# Designing a minibinder for a Paenibacillus NUDIX hydrolase

The target is a NUDIX hydrolase from Paenibacillus, or possibly one domain of it. The site consists mostly of strands and loops, with both hydrophobic and charged side chains.

Target sequence: MKEPKWFYLNEMEQPERGIAFVIMVTQFQEKYVIVYNNKRKGWEFPGGTCEPGETPLNAAGRELYEETGAIRFNLEPFGIYKMNENLGMVYYASVDEFNSMSFELPNHEIGGLKLVDALPSGMSFGEMFYTFLDQWTAYPSKGTIQYDMDLTGALLKSKRCCKGETR

Starting binder, 79 residues: MKNIFKGKSEEEIDKLIDEVIEKLKKAKENGVDLSKPSNAKEFKGLDEAGKKMAFILSMIFADASDEELKKYAKKYKKQ

Predicted starting complex, target first:
């Protein structure tokens, strides 16, 4: 009866069309990366609105960098979520490296950054983030692709496969 | 995952981990909010590896015992 909110990518022909926002179910070394939103006063997975003309992939990388300081990470989209009339691409993200030497959180949007073994109670948007994690846990991953955020803020595909052995 | 300790001996790494944990404790005692990454004065003098470790450990510091902090930090040593 109620309109579905989750859409599976393997059932879509053009999943990137019409995406207005991105959310990244984010991990670093087996812990989840969550950020505190000052306006909503809640913990969230990283994410945000796509800029005009920005692909969902570029938005995912940009928001990861802006909200957590991540500069090397691995991404895989695994679903689309409808929030009101807007569609968001939901990614799995595995962070390999943060820009920790000079990174400071923005003063106005993100009020904190945490690594947790499990999502705390009371995340923003009710059950949304817990549902995303359940969806990722059940998802038959095809493998992530590694990206670097360069000094100009551009997202660059890495030449090394992150899914294989590191050397 | 990159080895943030490249070029350091095991002894140097152990000493760095201890130094970082002590600086985090001192920062907390001085009122630094470790849930917000910052350039707190307590972290000055750390090299690149130490600053990366301080950033990472600060994100778990409030929920971790000293033993857990050392255990987590040592995961990087073995990479």
């Amino acid at each position: 009866m109620k309109e579905p909110k989750w859409f599976y990518l393997n059932e879509m022909e053009q999943p990137e069309r019409g995406i207005a926002f991105v959310i990244m179910v984010t991990q670093f070394q087996e812990k989840y990366v969550i950020v505190y939103n000052n306006k909503r006063k809640g913990w969230e997975f990283p994410g945000g609105t796509c800029e005009p003309g920005e692909t969902p992939l570029n938005a995912a990388g940009r928001e990861l960098y802006e909200e957590t300081g991540a500069i090397r990470f691995n991404l895989e989209p695994f679903g689309i979520y409808k929030m009101n009339e807007n569609l968001g691409m939901v990614y799995y993200a595995s962070v390999d490296e943060f820009n920790s030497m000079s990174f400071e959180l923005p003063n106005h949007e993100i009020g904190g950054l945490k690594l947790v073994d499990a999502l705390p109670s009371g995340m923003s948007f009710g059950e949304m983030f817990y549902t995303f994690l359940d969806q990722w846990t059940a998802y038959p991953s095809k493998g992530t692709i590694q990206y670097d955020m360069d000094l100009t803020g551009a997202l660059l595909k890495s030449k090394r496969c992150c899914k294989g052995e590191t050397r | 995952m990159k080895n943030i300790f490249k070029g350091k001996s095991e002894e140097e790494i152990d000493k760095l981990i201890d130094e970082v944990i002590e600086k985090l404790k001192k920062a907390k005692e001085n009122g630094v909010d470790l849930s917000k990454p910052s350039n707190a004065k307590e972290f000055k003098g750390l090299d690149e590896a130490g600053k990366k470790m301080a950033f990472i450990l600060s994100m778990i510091f409030a929920d971790a015992s000293d033993e857990e902090l050392k255990k987590y930090a040592k995961k990087y040593k073995k990479q």

All structures and binding outcomes here are computed, not measured. Each mutant is compared with the parent sequence, the best design so far. Edited residues belong to the binder, and their contact partners belong to the target.

1. Lys2Leu replaces a loop lysine near the target's Arg72, and Tyr76Leu a helix 4 tyrosine resting on Phe28 and Gln29. Should we worry about predicted binding? No, it improves, and both edits are kept. Leu2 only grazes the target and Leu76 has no steady contact, while binder Asp63 gains a salt bridge to target Lys114. Relieving repulsion between positive charges may help.

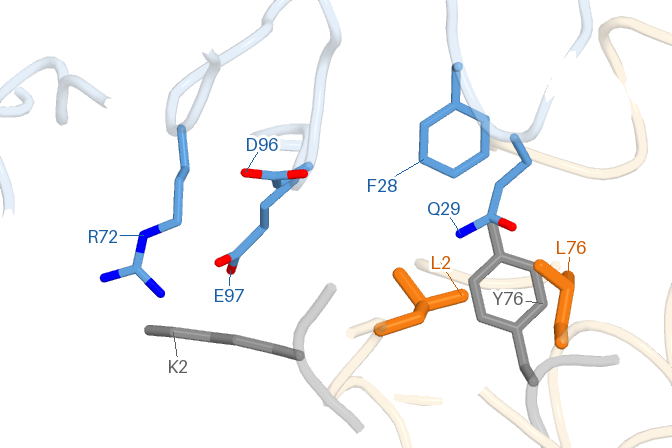
Lys2Leu and Tyr76Leu near Phe28, Gln29 and Arg72, with old side chains gray, new ones orange and target residues blue. Only one of the repeated predictions is pictured each time, with dashes for its possible hydrogen bonds; the description keeps to bonds found in a majority of the models.

2. Pro37Leu alters a helix 2 contact with Phe103, Leu105 and Leu113. Met59Ile alters a helix 3 residue nestled against Phe98 and Leu113 through Leu115. Which way does predicted binding move? Sharply downward. No reliable bound arrangement emerges; both hydrophobic contacts may depend on side-chain shape.

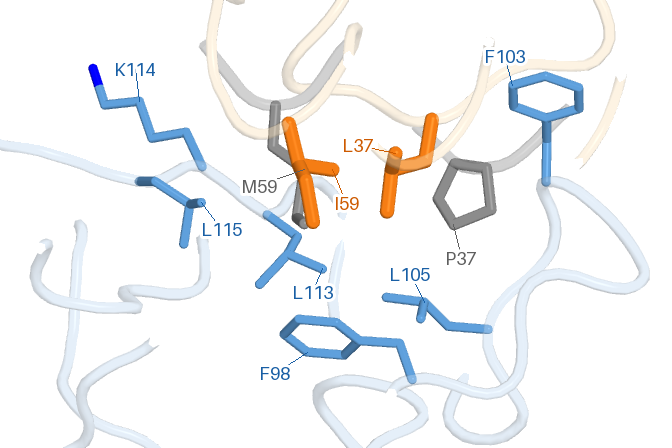
Met59Ile and Pro37Leu with target Phe98, Phe103, Leu105 and Leu113 through Leu115.

3. Ser35Phe and Lys36Arg change loop residues that meet Leu113's backbone and Gly111, respectively. Tyr72Phe changes a helix 4 contact with Gln29 and Lys31, and Glu42Lys a residue without steady contacts. How does predicted affinity shift? It rises, and all four carry forward. Phe35 reaches Trp43 and Lys114, Arg36 hydrogen-bonds to the backbone of Leu105 and Ile110, and Phe72 adds Phe28 and Leu115. Broader packing and new hydrogen bonds plausibly share the credit.

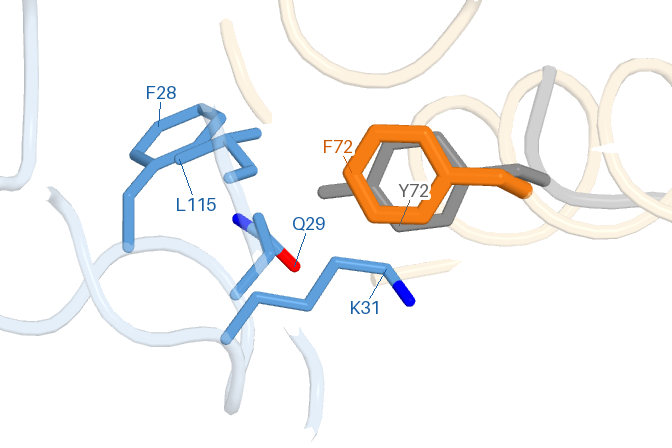
Tyr72Phe beside target Phe28, Gln29, Lys31 and Leu115.

4. Phe55His changes the helix 3 ring lying against Phe98, Ser100 and Phe103. It comes with Phe72His and Leu76Gln, both facing Phe28 and Gln29, and Asp33Leu, which skims Gly111. Is modelled binding increased, decreased or unchanged? Greatly decreased. The binder finds no convincing placement, perhaps because three hydrophobic contacts turn polar together.

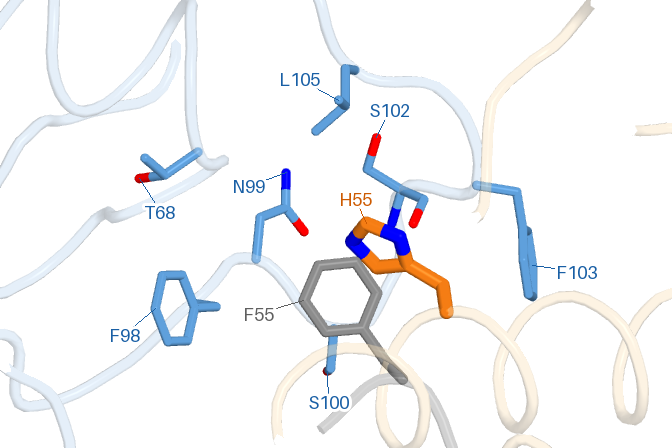
Phe55His near target Phe98, Ser100 and Phe103.

5. Arg36Pro replaces the arginine bonded to the target's backbone, while Phe55Gly and Phe72Met replace the rings on Phe103 and Phe28, respectively. Could predicted binding weaken? Yes, severely. Pro36 touches Phe103 but lacks those bonds, Gly55 merely brushes Ser100, and Met72 loses Phe28 and Leu115. Any of these losses could contribute.

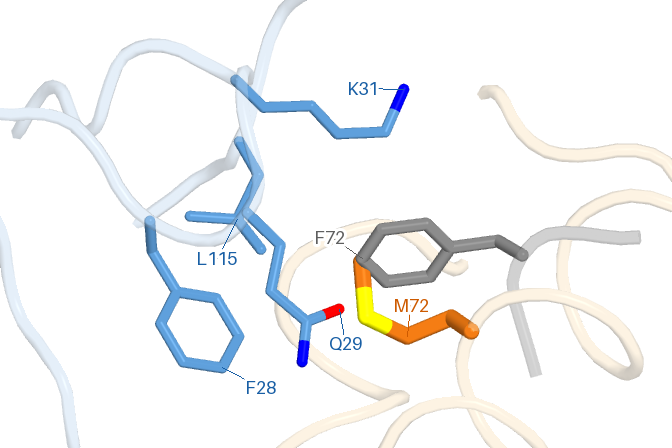
Phe72Met with target Phe28, Gln29, Lys31 and Leu115.

6. Arg36Thr shortens the residue reaching Leu105 and Ile110. Glu48Trp enlarges a helix 3 contact with Met101, and Phe72Trp the ring between Phe28 and Leu115. Does the predicted grip tighten or loosen? It loosens greatly. With no dependable complex to inspect, lost hydrogen bonds and crowding by tryptophan are only guesses.

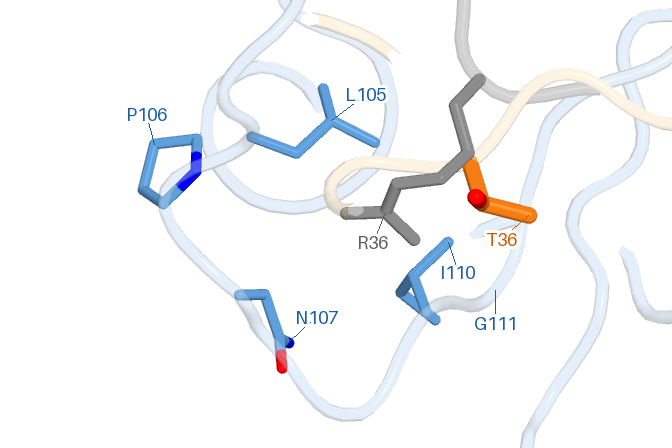
Arg36Thr beside target Leu105, Pro106, Asn107 and Ile110.

7. Ile60Met changes a helix 3 residue touching Lys31 and Leu115, and Lys78Asn a helix 4 residue with no steady partner. Is there cause for concern? No, predicted binding improves, and both edits stay. Met60 retains only Lys31 and Asn78 makes no lasting contact, so the contacts do not explain the gain.

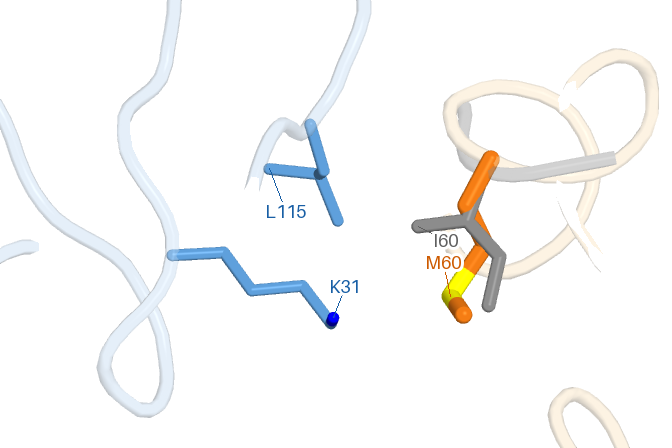
Ile60Met next to target Lys31 and Leu115.

8. Arg36Asn replaces an arginine now hydrogen-bonded to Asn107 and the backbone of Leu105, Pro106 and Ile110. Phe72Ile replaces the ring on Phe28, Gln29, Lys31 and Leu115. In what direction, if any, does predicted binding go? Far downward. The binder cannot be placed with confidence. Asparagine probably lacks arginine's reach, and branched isoleucine may fit poorly where a flat ring lay.

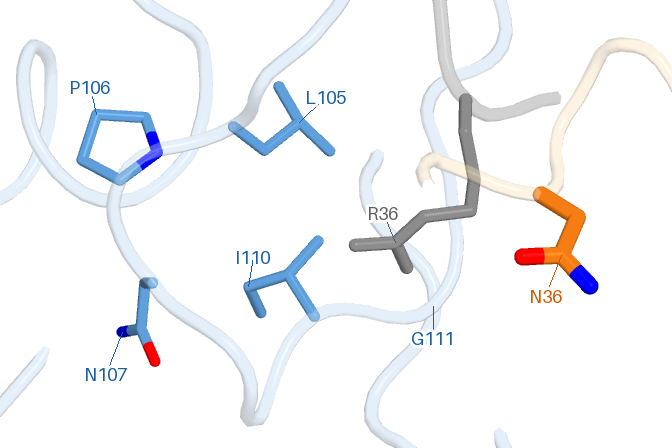
Arg36Asn by the target stretch from Leu105 to Gly111.

9. In helix 3, Lys52Met changes a contact with Met101, and Phe55Val the ring on Phe98, Ser100 and Phe103. Which way should affinity shift? It is predicted to drop steeply. Met52 settles against Phe98, Asn99 and Ser100, but Val55 has no steady contact. Valine seems too short to replace the ring.

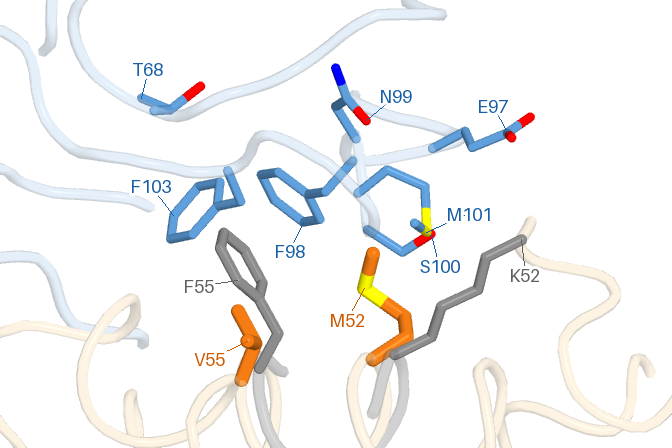
Lys52Met and Phe55Val near target Phe98, Ser100, Met101 and Phe103.

10. Lys52Thr alters the same Met101 contact, Phe72His the ring on Phe28 and Leu115, and Gln79Glu a terminal residue without steady contacts. How would you classify the effect on predicted binding? A large decrease. No trustworthy complex forms. Histidine's polarity may suit that hydrophobic surface poorly, though the edit is not isolated.

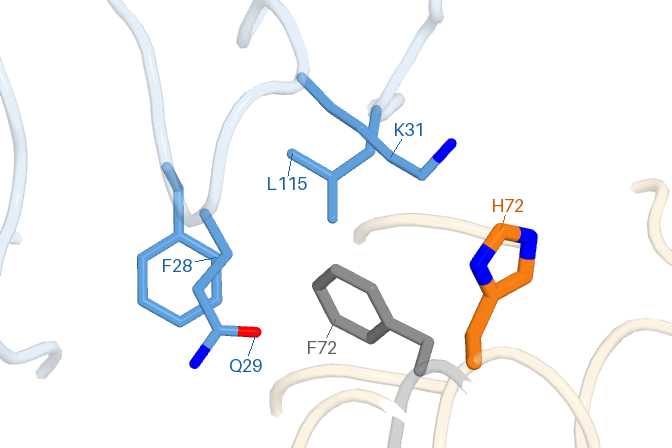
Phe72His against target Phe28, Gln29, Lys31 and Leu115.

11. Phe55Tyr adds a hydroxyl to the ring on Phe98, Ser100 and Phe103, while Phe72Leu removes the ring spanning Phe28, Gln29, Lys31 and Leu115. Could the modelled interaction weaken? Yes, it does. Tyr55 keeps both phenylalanine contacts and hydrogen-bonds to Thr68's backbone, but Leu72 touches only Gln29. The lost packing may outweigh the new bond.

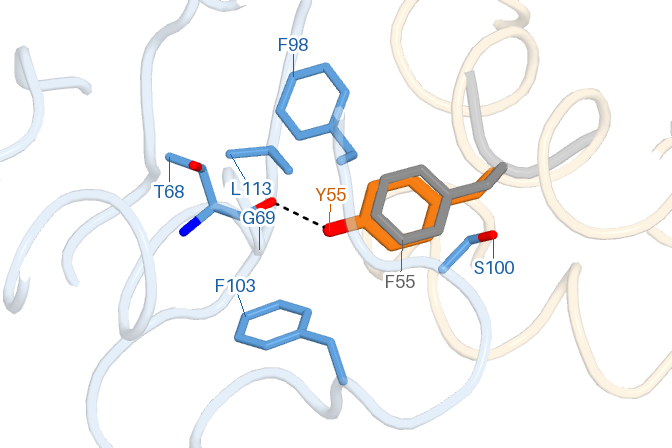
Phe55Tyr with target Thr68, Phe98 and Phe103.

12. Ser38Glu changes a helix 2 contact with Glu104, and Leu76Val a residue now resting on Phe28 and Gln29. Met1Leu, which grazes Asp96, and Gln79Leu, without a steady partner, change the ends. Is the predicted hold tighter or looser? Much looser. The binder shifts, Glu38 leaves Glu104, and Val76 keeps only Phe28, although Leu79 finds Gln29. Repulsion between the glutamates is one possible cause.

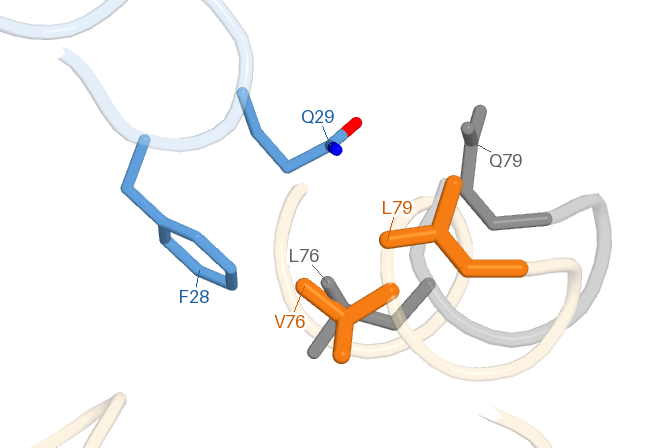
Leu76Val and Gln79Leu beside target Phe28 and Gln29.

13. Phe35Ser removes the ring on Lys114, Arg36Lys alters the hydrogen-bond donor to the Leu105 loop, and Ser38Lys changes the Glu104 contact. Met53Leu has no steady partner to lose. Should we be worried? Yes, binding is predicted to worsen. Ser35 keeps the backbone bond to Leu113 but loses Lys114, Lys36 bonds only to Gly111's backbone, and Lys38 hardly reaches Glu104. Lysine apparently cannot reproduce arginine's network.

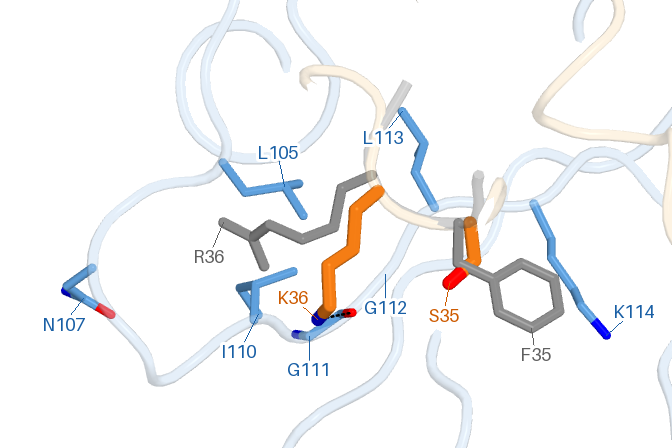
Arg36Lys and Phe35Ser near target Leu105, Gly111, Leu113 and Lys114.

14. Ile56Val trims a helix 3 contact with Phe28, Met59Pro replaces the residue whose backbone bonds to Leu115, and Phe72Tyr changes the ring beside Lys31. Where does predicted binding go? Steeply down. No credible binding geometry appears. Proline lacks a backbone NH and could distort the helix, making it a plausible cause.

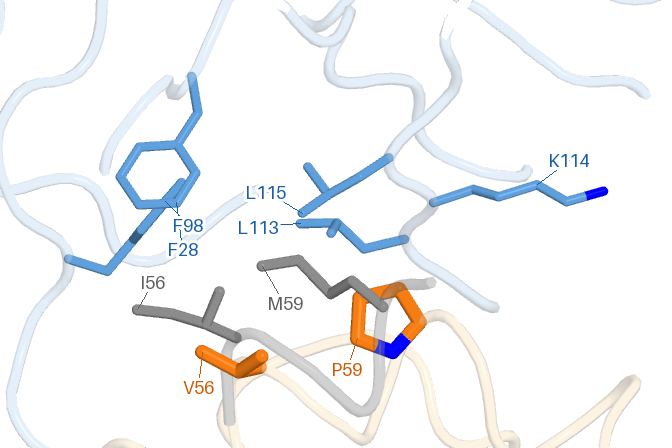
Met59Pro and Ile56Val with target Phe28, Phe98 and Leu115.

15. Phe35Ser and Arg36Lys, at the contacts with Lys114 and the Leu105 loop, join Phe72Tyr and Leu76Tyr, both facing Phe28 and Gln29. What shift in affinity do you expect? The prediction is a large drop. Tyr72 bonds to Phe28's backbone but loses Leu115, while Tyr76 keeps leucine's partners. Ser35 loses Lys114 and Lys36 makes no hydrogen bonds, so both regions may suffer.

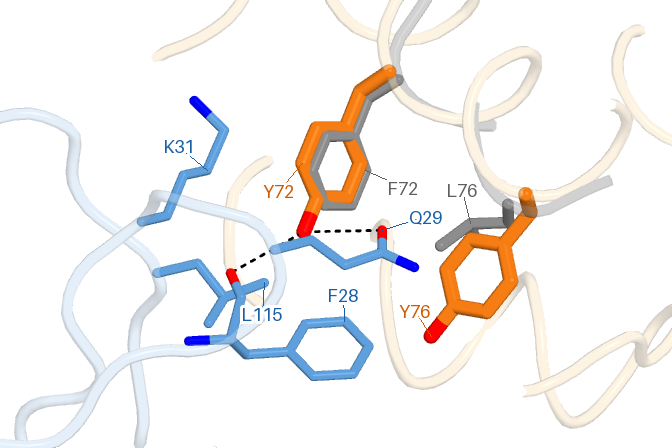
Phe72Tyr and Leu76Tyr near target Phe28, Gln29, Lys31 and Leu115.

16. Phe72Tyr and Leu76Tyr now come alone, at the same contacts with Phe28 and Gln29. Is predicted binding increased, decreased or unchanged? Decreased. Tyr76 keeps its partners, but Tyr72 loses Phe28 and Leu115, suggesting that its hydroxyl fits poorly. The milder drop implies that the edits at 35 and 36 add their own cost in mutant 15.

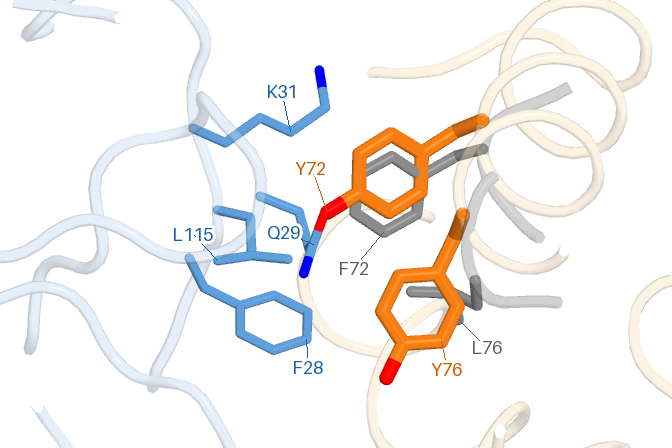
Phe72Tyr and Leu76Tyr with target Phe28, Gln29, Lys31 and Leu115.

17. Lys51Leu changes a helix 3 contact with Met101. Ala40Ile in helix 2 and Met53Leu in helix 3 change residues without steady target contacts. Could the interaction weaken? Unlikely; it is predicted to strengthen, and all three are kept. Leu51 still meets Met101, and binder Phe35 gains Trp43 and Gly112 while losing its backbone bond to Leu113. Leucine may suit methionine better than charged lysine does, or the other edits may help the helices pack.

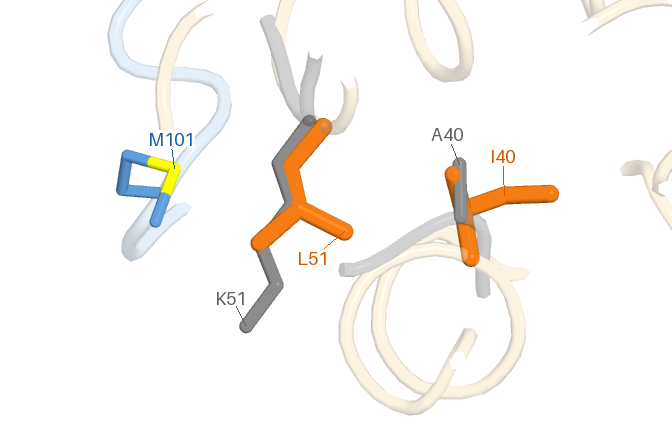
Lys51Leu and Ala40Ile, shown with target Met101.

The best design is mutant 17, which also carries the edits of mutants 1, 3 and 7. Its interface is modelled with confidence, and its predicted binding is far better than the starting binder's.

Final sequence: MLNIFKGKSEEEIDKLIDEVIEKLKKAKENGVDLFRPSNIKKFKGLDEAGLKLAFILSMMFADASDEELKKFAKKLKNQ

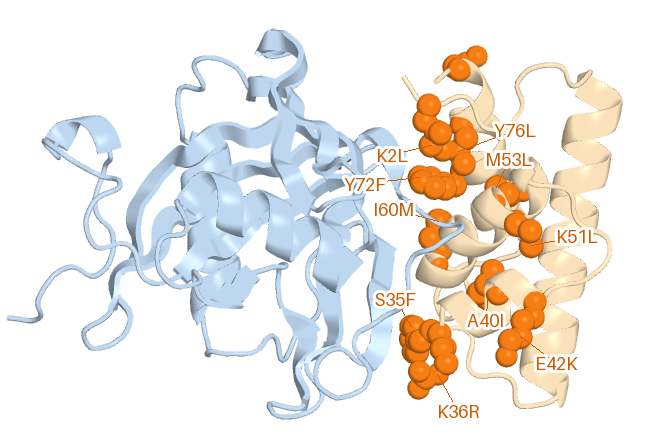
The final complex, with the target pale blue, the binder pale orange and side chains that differ from the start as orange spheres.

The predictions favor a hydrophobic center: binder Phe55 on target Phe98 and Phe103, Met59 against Phe98 and Leu113 through Leu115, and Phe72 spanning Phe28, Gln29, Lys31 and Leu115. Around it, they favor Phe35 on Trp43 and Lys114, Pro37 on Phe103 and Leu105, Leu51 on Met101, and Leu76 on Phe28. At the polar edge, binder Arg36 ends in a salt bridge with target Glu104, small Ser38 hydrogen-bonds to the same glutamate, and binder Asp63 pairs with target Lys114.

The predictions disfavor replacing Phe55, Phe72, Met59 or Arg36, even with close relatives, or putting a charge at binder position 38. Because every mutant combines edits, these preferences remain inferences about individual positions.